# Side-chain substitutions in a nanobody against a glutaredoxin domain-containing protein

The target is a glutaredoxin domain-containing protein.

Target sequence: MKKVTVYSQPDCPPCTVVKAFLQEYKVEYEEKDIKKDKRARDELINKYQSYSTPTVVIGEEIVTGFDLEKLRKLLNL

Starting nanobody, numbered sequentially along the chain: EVQLVESGGRLVRTGGSLRLSCAASGYTSSNYFDGWFRQAPGKEREVVAAITSSESVTWYADSVKGRFTISRDNAKNTVYLQMNSLKPEDTAVYYCARWQYETIGPRKTEDLVYWGQGTQVTVSS

Modelled complex:
């Protein structure tokens, strides 16, 4: 199974919805909080060139912002 | 810039009902979430309910499922939180917030977040 990482922050309703979606389909994921972890924020901006949360990394693929349809496709759900 | 104003918070008895309102004004993008948050004394602020701009997606925290309903009146640019079967643990300052996504370049998006001032809900035994 491909590694799934969710970049999130506190008080982020779309982040909450994406995490609930992943949990509903029993997708294991690692969460990185960009407000609490400066390295995670730097990684999001510099490695993935994303300025939004949620950002979901699935193996080598990336979903920036809120896009459940793209998540479904990349996760074969 | 979006401005959000909450209203409707008051003291109610356990088992009672209350409807909160969040009137929004200013620019609105086509892709956003409205959310209700709450913060009780000594606790971190938590997301209670959320609704997308299209109303096709709603979300509720487990602690309020079946009791609270989020809705939107687009004509009034107003988001509501209907709270039924209230419990003392629902006591908190309730905030509305709008999370907007703006495209700033090819494949680049940024978040814009707006908060209201909060409205106090107190549920007595």
């Amino acid at each position: 199974m491909k590694k799934v990482t969710v970049y999130s922050q506190p008080d982020c309703p779309p982040c909450t919805v994406v995490k609930a979606f992943l949990q509903e389909y029993k997708v294991e994921y690692e969460e990185k909080d960009i407000k609490k972890d400066k390295r995670a924020r730097d990684e999001l901006i510099n490695k993935y060139q994303s300025y939004s949360t949620p950002t979901v990394v699935i193996g080598e693929e990336i979903v920036t912002g809120f896009d459940l349809e793209k998540l479904r496709k990349l996760l074969n759900l | 810039e979006v401005q959000l104003v909450e209203s409707g918070g008051r003291l109610v008895r356990t088992g009672g009902s209350l409807r909160l309102s969040c009137a929004a004004s200013g620019y609105t993008s086509s892709n956003y979430f409205d959310g209700w948050f709450r913060q009780a004394p000594g606790k971190e602020r938590e997301v209670v309910a959320a609704i997308t701009s299209s109303e096709s997606v709603t979300w509720y925290a487990d602690s309020v499922k079946g009791r609270f309903t989020i809705s939107r009146d687009n004509a009034k640019n107003t988001v509501y939180l209907q709270m039924n079967s209230l419990k003392p643990e629902d006591t908190a300052v309730y905030y509305c917030a709008r999370w907007q996504y703006e495209t700033i370049g090819p494949r680049k998006t940024e978040d814009l977040v707006y908060w209201g001032q909060g409205t106090q809900v107190t549920v007595s035994s």

All structures and changes in binding described here are computed predictions, not measurements.

## 1. Glu110 to Val

The first variant changes Glu110 to Val in the nanobody's CDR3 loop, and the substitution is computed to be favorable. Neither the glutamate nor the valine makes a lasting contact with the target, so the contacts do not explain the gain. Removing a negative charge or restricting the loop with a β-branched residue might help indirectly. Val110 is carried forward.

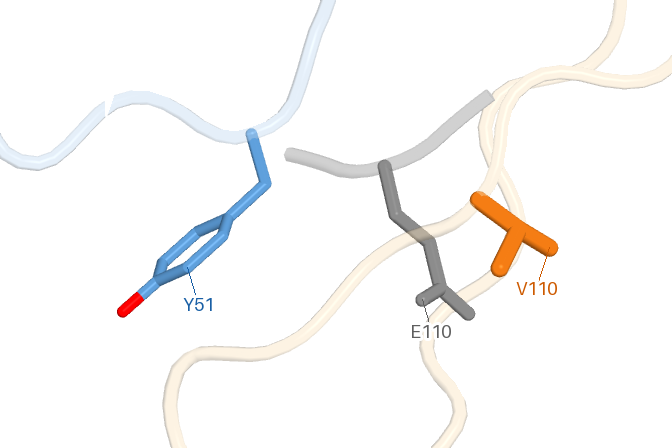
Glu110 to Val, with the old side chain in gray, the new one in orange and the target's Tyr51 in blue. The close-ups each come from a single predicted structure, whose polar contacts are dashed; only those that persist from model to model count as bonds in the text.

## 2. Tyr101 to Arg

Changing Tyr101 to Arg, also in CDR3, is computed to be unfavorable relative to the best design so far. The tyrosine rests against the target's Ser52 and hydrogen-bonds to the backbone of Thr53. Arginine finds other target partners, forming a hydrogen bond to the backbone of Thr64 and a salt bridge with Asp67.

The nanobody also shifts on the target, and its CDR2 loop loses contacts: Val57 leaves the target's Leu68, and Trp59 leaves the target's Val17 and Phe21. The new salt bridge apparently does not make up for the lost packing, and Tyr101 stays.

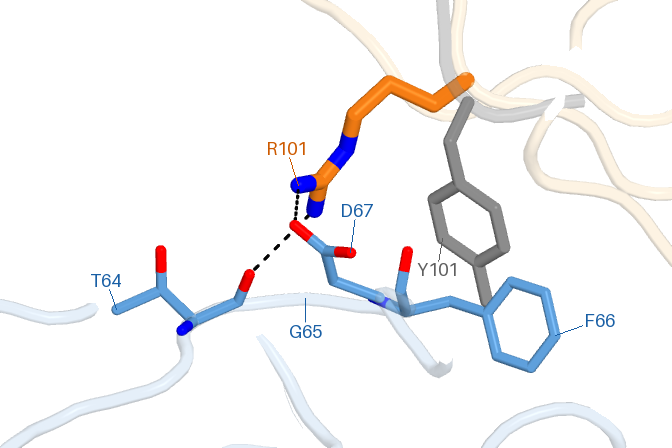
Tyr101 to Arg, with the old binder laid onto the new pose, beside target residues Thr64, Gly65, Phe66 and Asp67.

## 3. Phe33 to Ala

In CDR1, the substitution of Phe33 to Ala is computed to be unfavorable. The phenyl ring lies against a nonpolar patch of the target made of Pro13, Pro14, Val17 and Phe66, of which alanine's methyl group reaches only Phe66.

Nearby, the nanobody's Trp99 trades the target's Gln9 and Cys12 for Val17 and Phe66, while the nanobody's Thr52 loses touch with Phe66. The tryptophan may be filling some of the vacated space, though not well enough to replace the ring. Phe33 is retained.

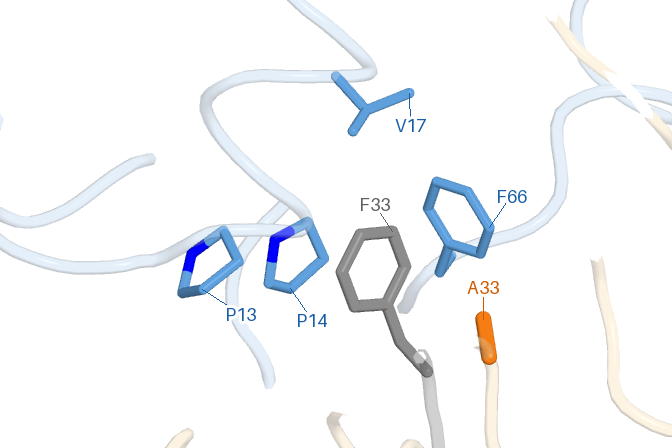
Phe33 to Ala, shown with the target's Pro13, Pro14, Val17 and Phe66.

## 4. Tyr101 to Asp

This variant takes Tyr101 to Asp, a change computed to be unfavorable. The short carboxylate side chain only grazes the target's Gly65, giving up the tyrosine's packing against Ser52 and its hydrogen bond to the Thr53 backbone. The nanobody's Ala50 also parts from the target's Val17. Aspartate probably lacks the reach for this site, and a charged group is costly to take out of water when it finds no partner. The variant is set aside.

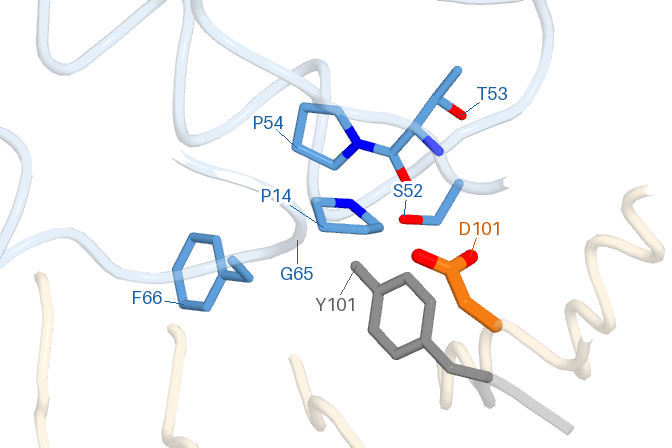
Tyr101 to Asp among target residues Pro14, Ser52, Thr53, Pro54, Gly65 and Phe66.

## 5. Asp111 to His

The CDR3 substitution Asp111 to His is computed to be roughly neutral. Like aspartate, histidine sits against the target's Ser52 and hydrogen-bonds to the backbone of Thr53, and it adds a hydrogen bond to the target's Gln9. An extra hydrogen bond often brings little, because both partners must give up bonds to water to form it, and that may be the case here. The best design so far keeps Asp111.

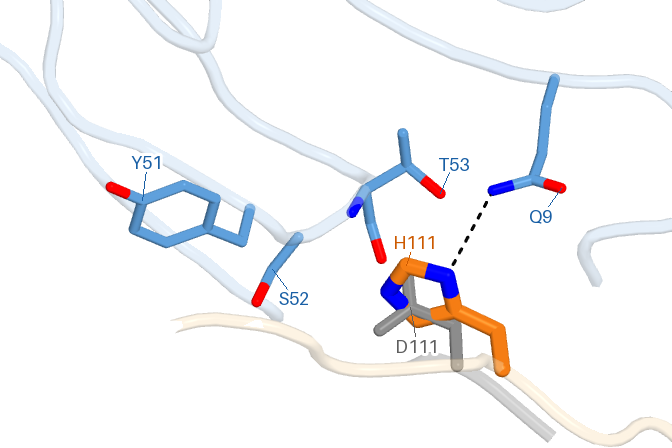
Asp111 to His, with the target's Gln9, Tyr51, Ser52 and Thr53.

## 6. Phe33 to Ile

Phe33 to Ile is computed to be strongly unfavorable. Isoleucine still meets the target's Pro14 and Phe66 but no longer reaches Pro13 or Val17. The losses spread along the target helix, as the nanobody's Phe37, Ala50 and Trp59 separate from the target's Thr16, Val17 and Ala20, respectively.

Isoleucine is more hydrophobic than alanine yet carries the larger predicted penalty, which suggests that shape matters here. A branched side chain may disturb a fit that suits a flat ring. Phenylalanine stays in place.

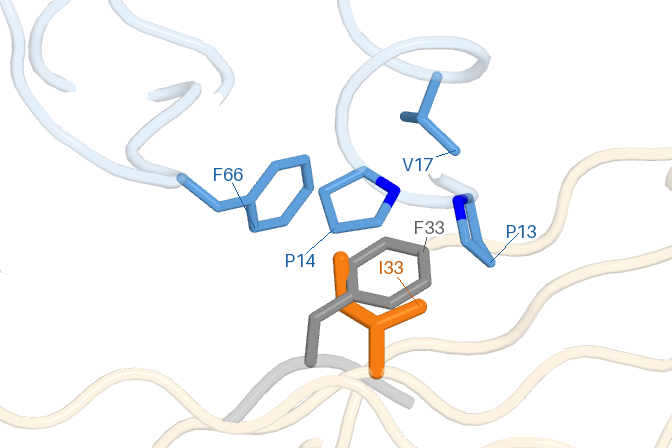
Phe33 to Ile, next to target residues Pro13, Pro14, Val17 and Phe66.

## 7. Val57 to Thr

In CDR2, changing Val57 to Thr is computed to be favorable. Both side chains lean on the target's Leu68, so the contacts offer no clear reason for the improvement. Threonine has nearly the shape of valine, with a hydroxyl in place of one methyl group, and it may keep the packing while turning a more polar face to water. Thr57 joins Val110 in the best design so far.

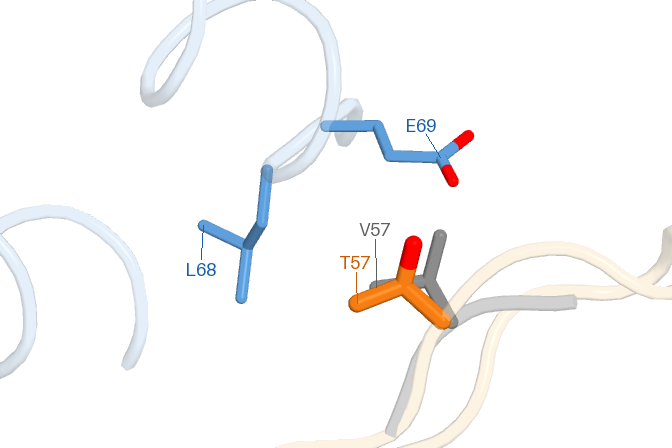
Val57 to Thr, with the target's Leu68 and Glu69.

## 8. Phe33 to Leu

On this updated design, Phe33 to Leu is computed to be strongly unfavorable. Phenylalanine covers the target's Pro13, Pro14, Val17 and Phe66, whereas the leucine variant cannot be placed on the target with confidence. There are therefore no reliable new contacts to interpret. The result fits the idea that an aliphatic side chain of similar bulk is a poor stand-in for this ring, and the substitution is dropped.

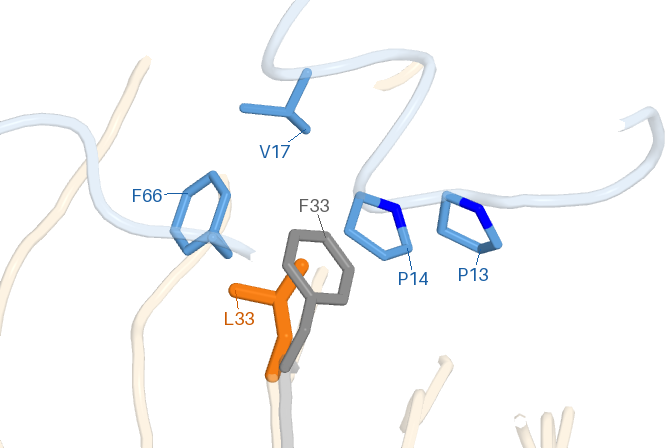
Phe33 to Leu, drawn with target residues Pro13, Pro14, Val17 and Phe66.

## 9. Tyr101 to Arg

Tyr101 to Arg is now tried with Thr57 present, and it is computed to be strongly unfavorable. The tyrosine's contacts with the target's Ser52 and Thr53 disappear, and arginine merely brushes Thr64 and Phe66, without the salt bridge seen in variant 2.

Elsewhere, the nanobody's Val47 gains contact with the target's Val17. Against that, its Thr57 and Trp99 come away from the target's Leu68 and Gln9, and its Trp59 loses a hydrogen bond to the target's Glu24. In both backgrounds, arginine in CDR3 seems to unsettle CDR2 as well. Tyr101 is kept.

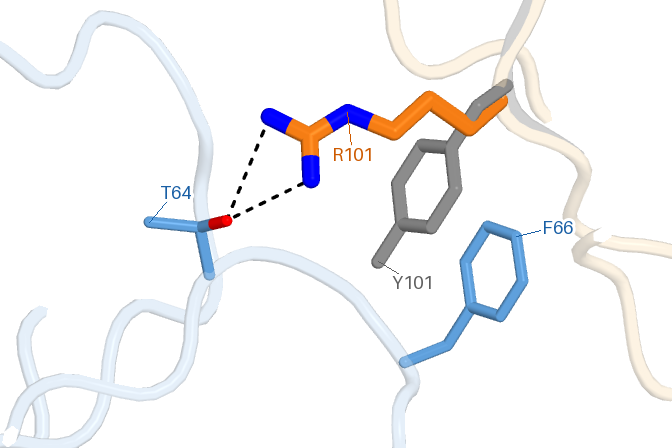
Tyr101 to Arg, with the old binder superimposed on the new pose and the target's Thr64 and Phe66 drawn.

## 10. Asp111 to Leu

The substitution Asp111 to Leu is computed to be favorable. In the best design so far, the aspartate hydrogen-bonds to the target's Gln9 and Thr53, including the Thr53 backbone. Leucine gives up these bonds and settles against the target's Cys12 and Pro14, which suit a nonpolar side chain.

The surrounding contacts change too. The nanobody's Trp99 and Tyr101 both gain packing against the target's Phe66, and its Thr109 forms a backbone hydrogen bond with the target's Ser52. Its Phe33, meanwhile, lets go of the target's Pro13, Pro14 and Val17. The gain plausibly comes from burying nonpolar surface in place of a charge and from a closer fit of CDR3. Leu111 is carried forward with Thr57 and Val110.

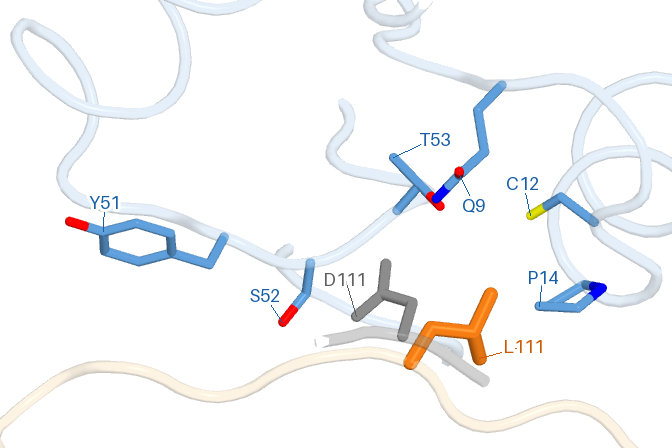
Asp111 to Leu among the target's Gln9, Cys12, Pro14, Tyr51, Ser52 and Thr53.

## 11. Trp99 to Phe

Changing Trp99 to Phe in CDR3 is computed to be strongly unfavorable. The indole spans the target's Pro13, Pro14 and Phe66, and proline rings generally stack well on aromatic faces. With phenylalanine, no dependable arrangement of the complex emerges, so the cause remains uncertain. The smaller ring may simply be unable to cover the same surface. Trp99 remains.

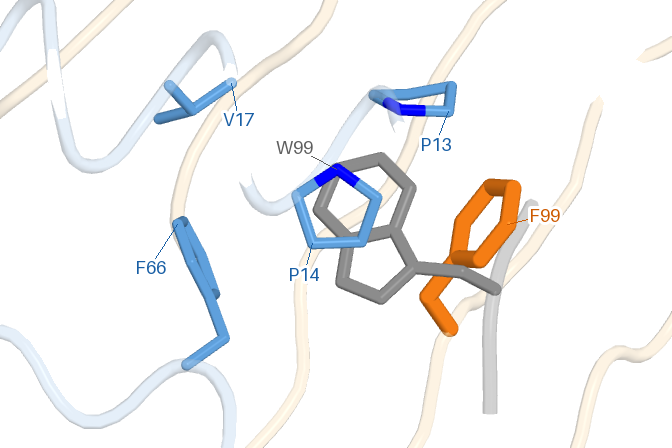
Trp99 to Phe, with target residues Pro13, Pro14, Val17 and Phe66.

## 12. Thr109 to Gln

For Thr109 to Gln, in CDR3, the effect is computed to be about neutral. The threonine residue makes a backbone hydrogen bond with the target's Ser52, while glutamine has only glancing contact with the target's Tyr51 and Ser52. Since the bond goes at no evident cost, it probably contributes little. The best design so far keeps Thr109.

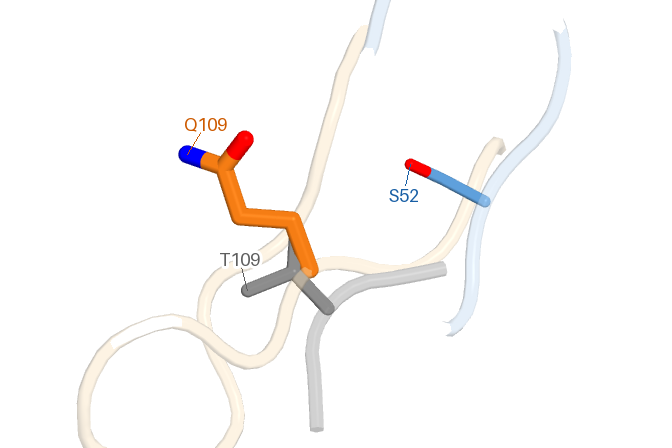
Thr109 to Gln beside the target's Ser52.

## 13. Lys108 to Leu

At the neighboring CDR3 position, Lys108 to Leu is computed to be unfavorable. Both residues lie against the target's Tyr51, so the contacts leave the difference unexplained. Lysine's flexible chain or its positive charge, which can interact with an aromatic face, may suit this spot better than a branched hydrocarbon does. Lys108 is retained.

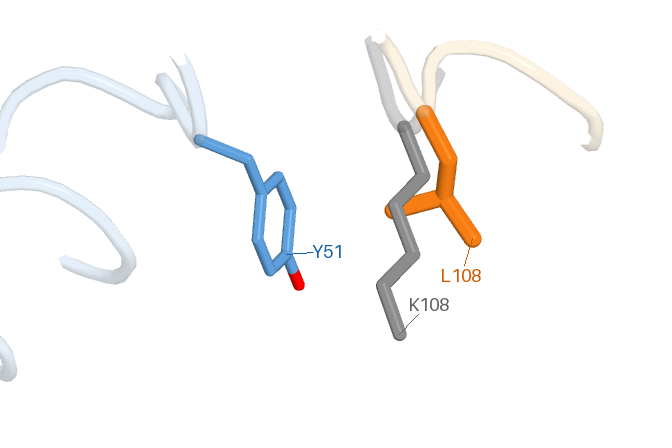
Lys108 to Leu beside the target's Tyr51.

## 14. Phe33 to Lys

This variant changes Phe33 to Lys and is computed to be unfavorable. With Leu111 present, the phenylalanine touches only the target's Phe66, and lysine does the same.

The differences lie elsewhere. The nanobody's Tyr101 loses both its packing against the target's Phe66 and its hydrogen bond to that residue's backbone. The target's Glu24 loses its hydrogen bond to the nanobody's Trp59 and gains one to the backbone of the nanobody's Asp62. This suggests that the Phe33 ring helps to hold other contacts in place, and it stays in the design.

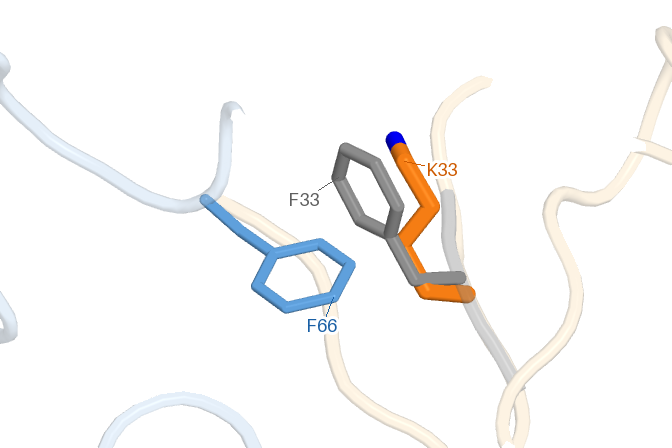
Phe33 to Lys, with the target's Phe66.

## 15. Phe33 to Leu

Tried on the design containing Leu111, Phe33 to Leu is computed to be strongly unfavorable. As in variant 8, the nanobody's position on the target becomes too uncertain to describe. The phenylalanine's only direct partner here is the target's Phe66, so a residue with little direct contact can still be hard to replace. Leucine is not adopted.

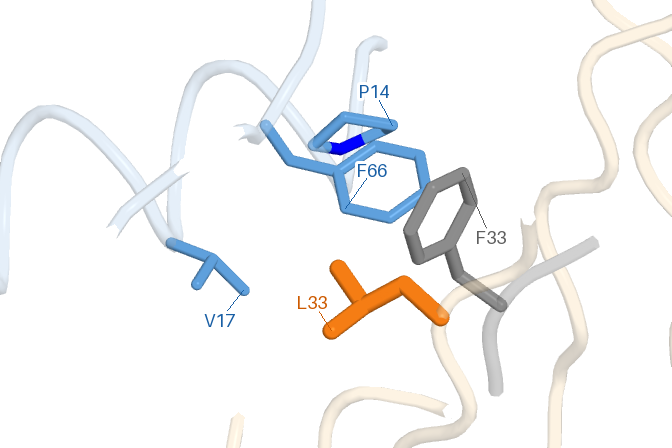
Phe33 to Leu, shown with target residues Pro14, Val17 and Phe66.

## 16. Tyr101 to Gln

Tyr101 to Gln is computed to be strongly unfavorable. In the best design so far, the tyrosine lies across the target's Ser52, Gly65 and Phe66 and hydrogen-bonds to the backbones of Thr53 and Phe66, linking separate target loops. Glutamine only skims Gly65. Its amide can form hydrogen bonds in principle, but it probably lacks the length and broad, rigid face needed here. Tyr101 is kept.

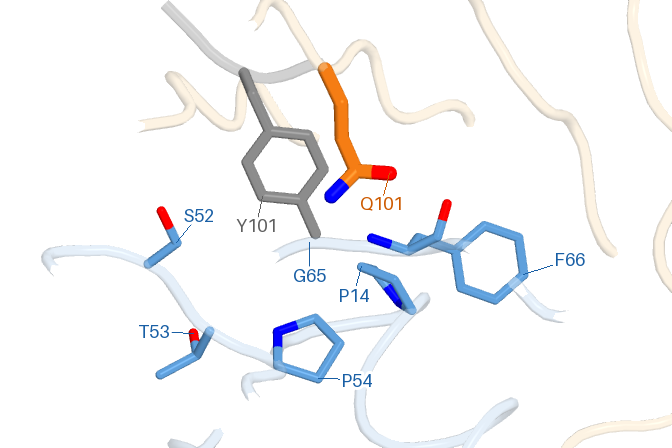
Tyr101 to Gln among the target's Pro14, Ser52, Thr53, Pro54, Gly65 and Phe66.

## The resulting design

The best design overall is variant 10, which combines Val57 to Thr, Glu110 to Val and Asp111 to Leu. Together these substitutions are computed to be strongly favorable relative to the starting nanobody, and the interface is predicted with confidence.

Final sequence: EVQLVESGGRLVRTGGSLRLSCAASGYTSSNYFDGWFRQAPGKEREVVAAITSSESTTWYADSVKGRFTISRDNAKNTVYLQMNSLKPEDTAVYYCARWQYETIGPRKTVLLVYWGQGTQVTVSS

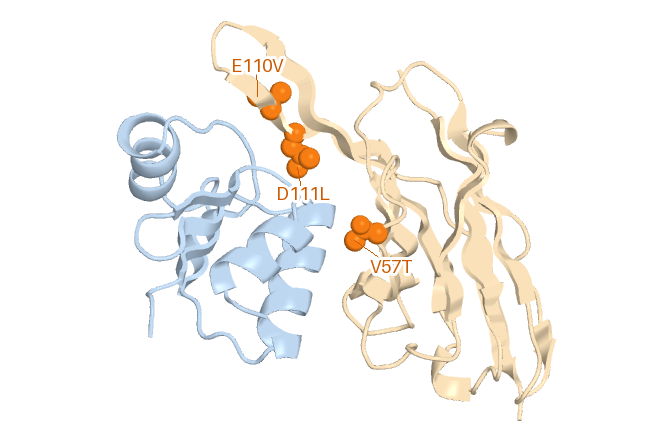
The whole final complex, with the target in pale blue, the nanobody in pale orange and the substituted side chains Thr57, Val110 and Leu111 as orange spheres.

## What this target wants from a binder

The predictions favor aromatic and nonpolar cover over the target's Cys12, Pro13, Pro14 and Phe66. On the nanobody, that means a large indole at position 99, leucine at 111 and phenylalanine at 33. Position 101 calls for tyrosine, which combines ring packing with hydrogen bonds to the backbone of the target's loops. Threonine at 57, lysine at 108 and valine at 110 are each preferred to the one alternative compared, for reasons the contacts do not reveal.

Other modelled contacts were never tested by substitution. The nanobody's Trp59 lies against the target's Val17, Ala20, Phe21 and Leu68, while its Phe37, Val47, Ala50, Ala97, Val113 and Trp115 cover the target's Pro13, Thr16 and Val17. The target's Glu24 takes a hydrogen bond from the nanobody's Trp59 and a salt bridge from its Lys65, although the nanobody's like-charged Asp62 is close by.

The predictions disfavor shrinking Trp99 to phenylalanine, putting charged or amide side chains at position 101, and replacing Phe33, above all with leucine or isoleucine. They also give little reason to pursue a new hydrogen bond or salt bridge for its own sake, especially when it costs packing elsewhere in the interface.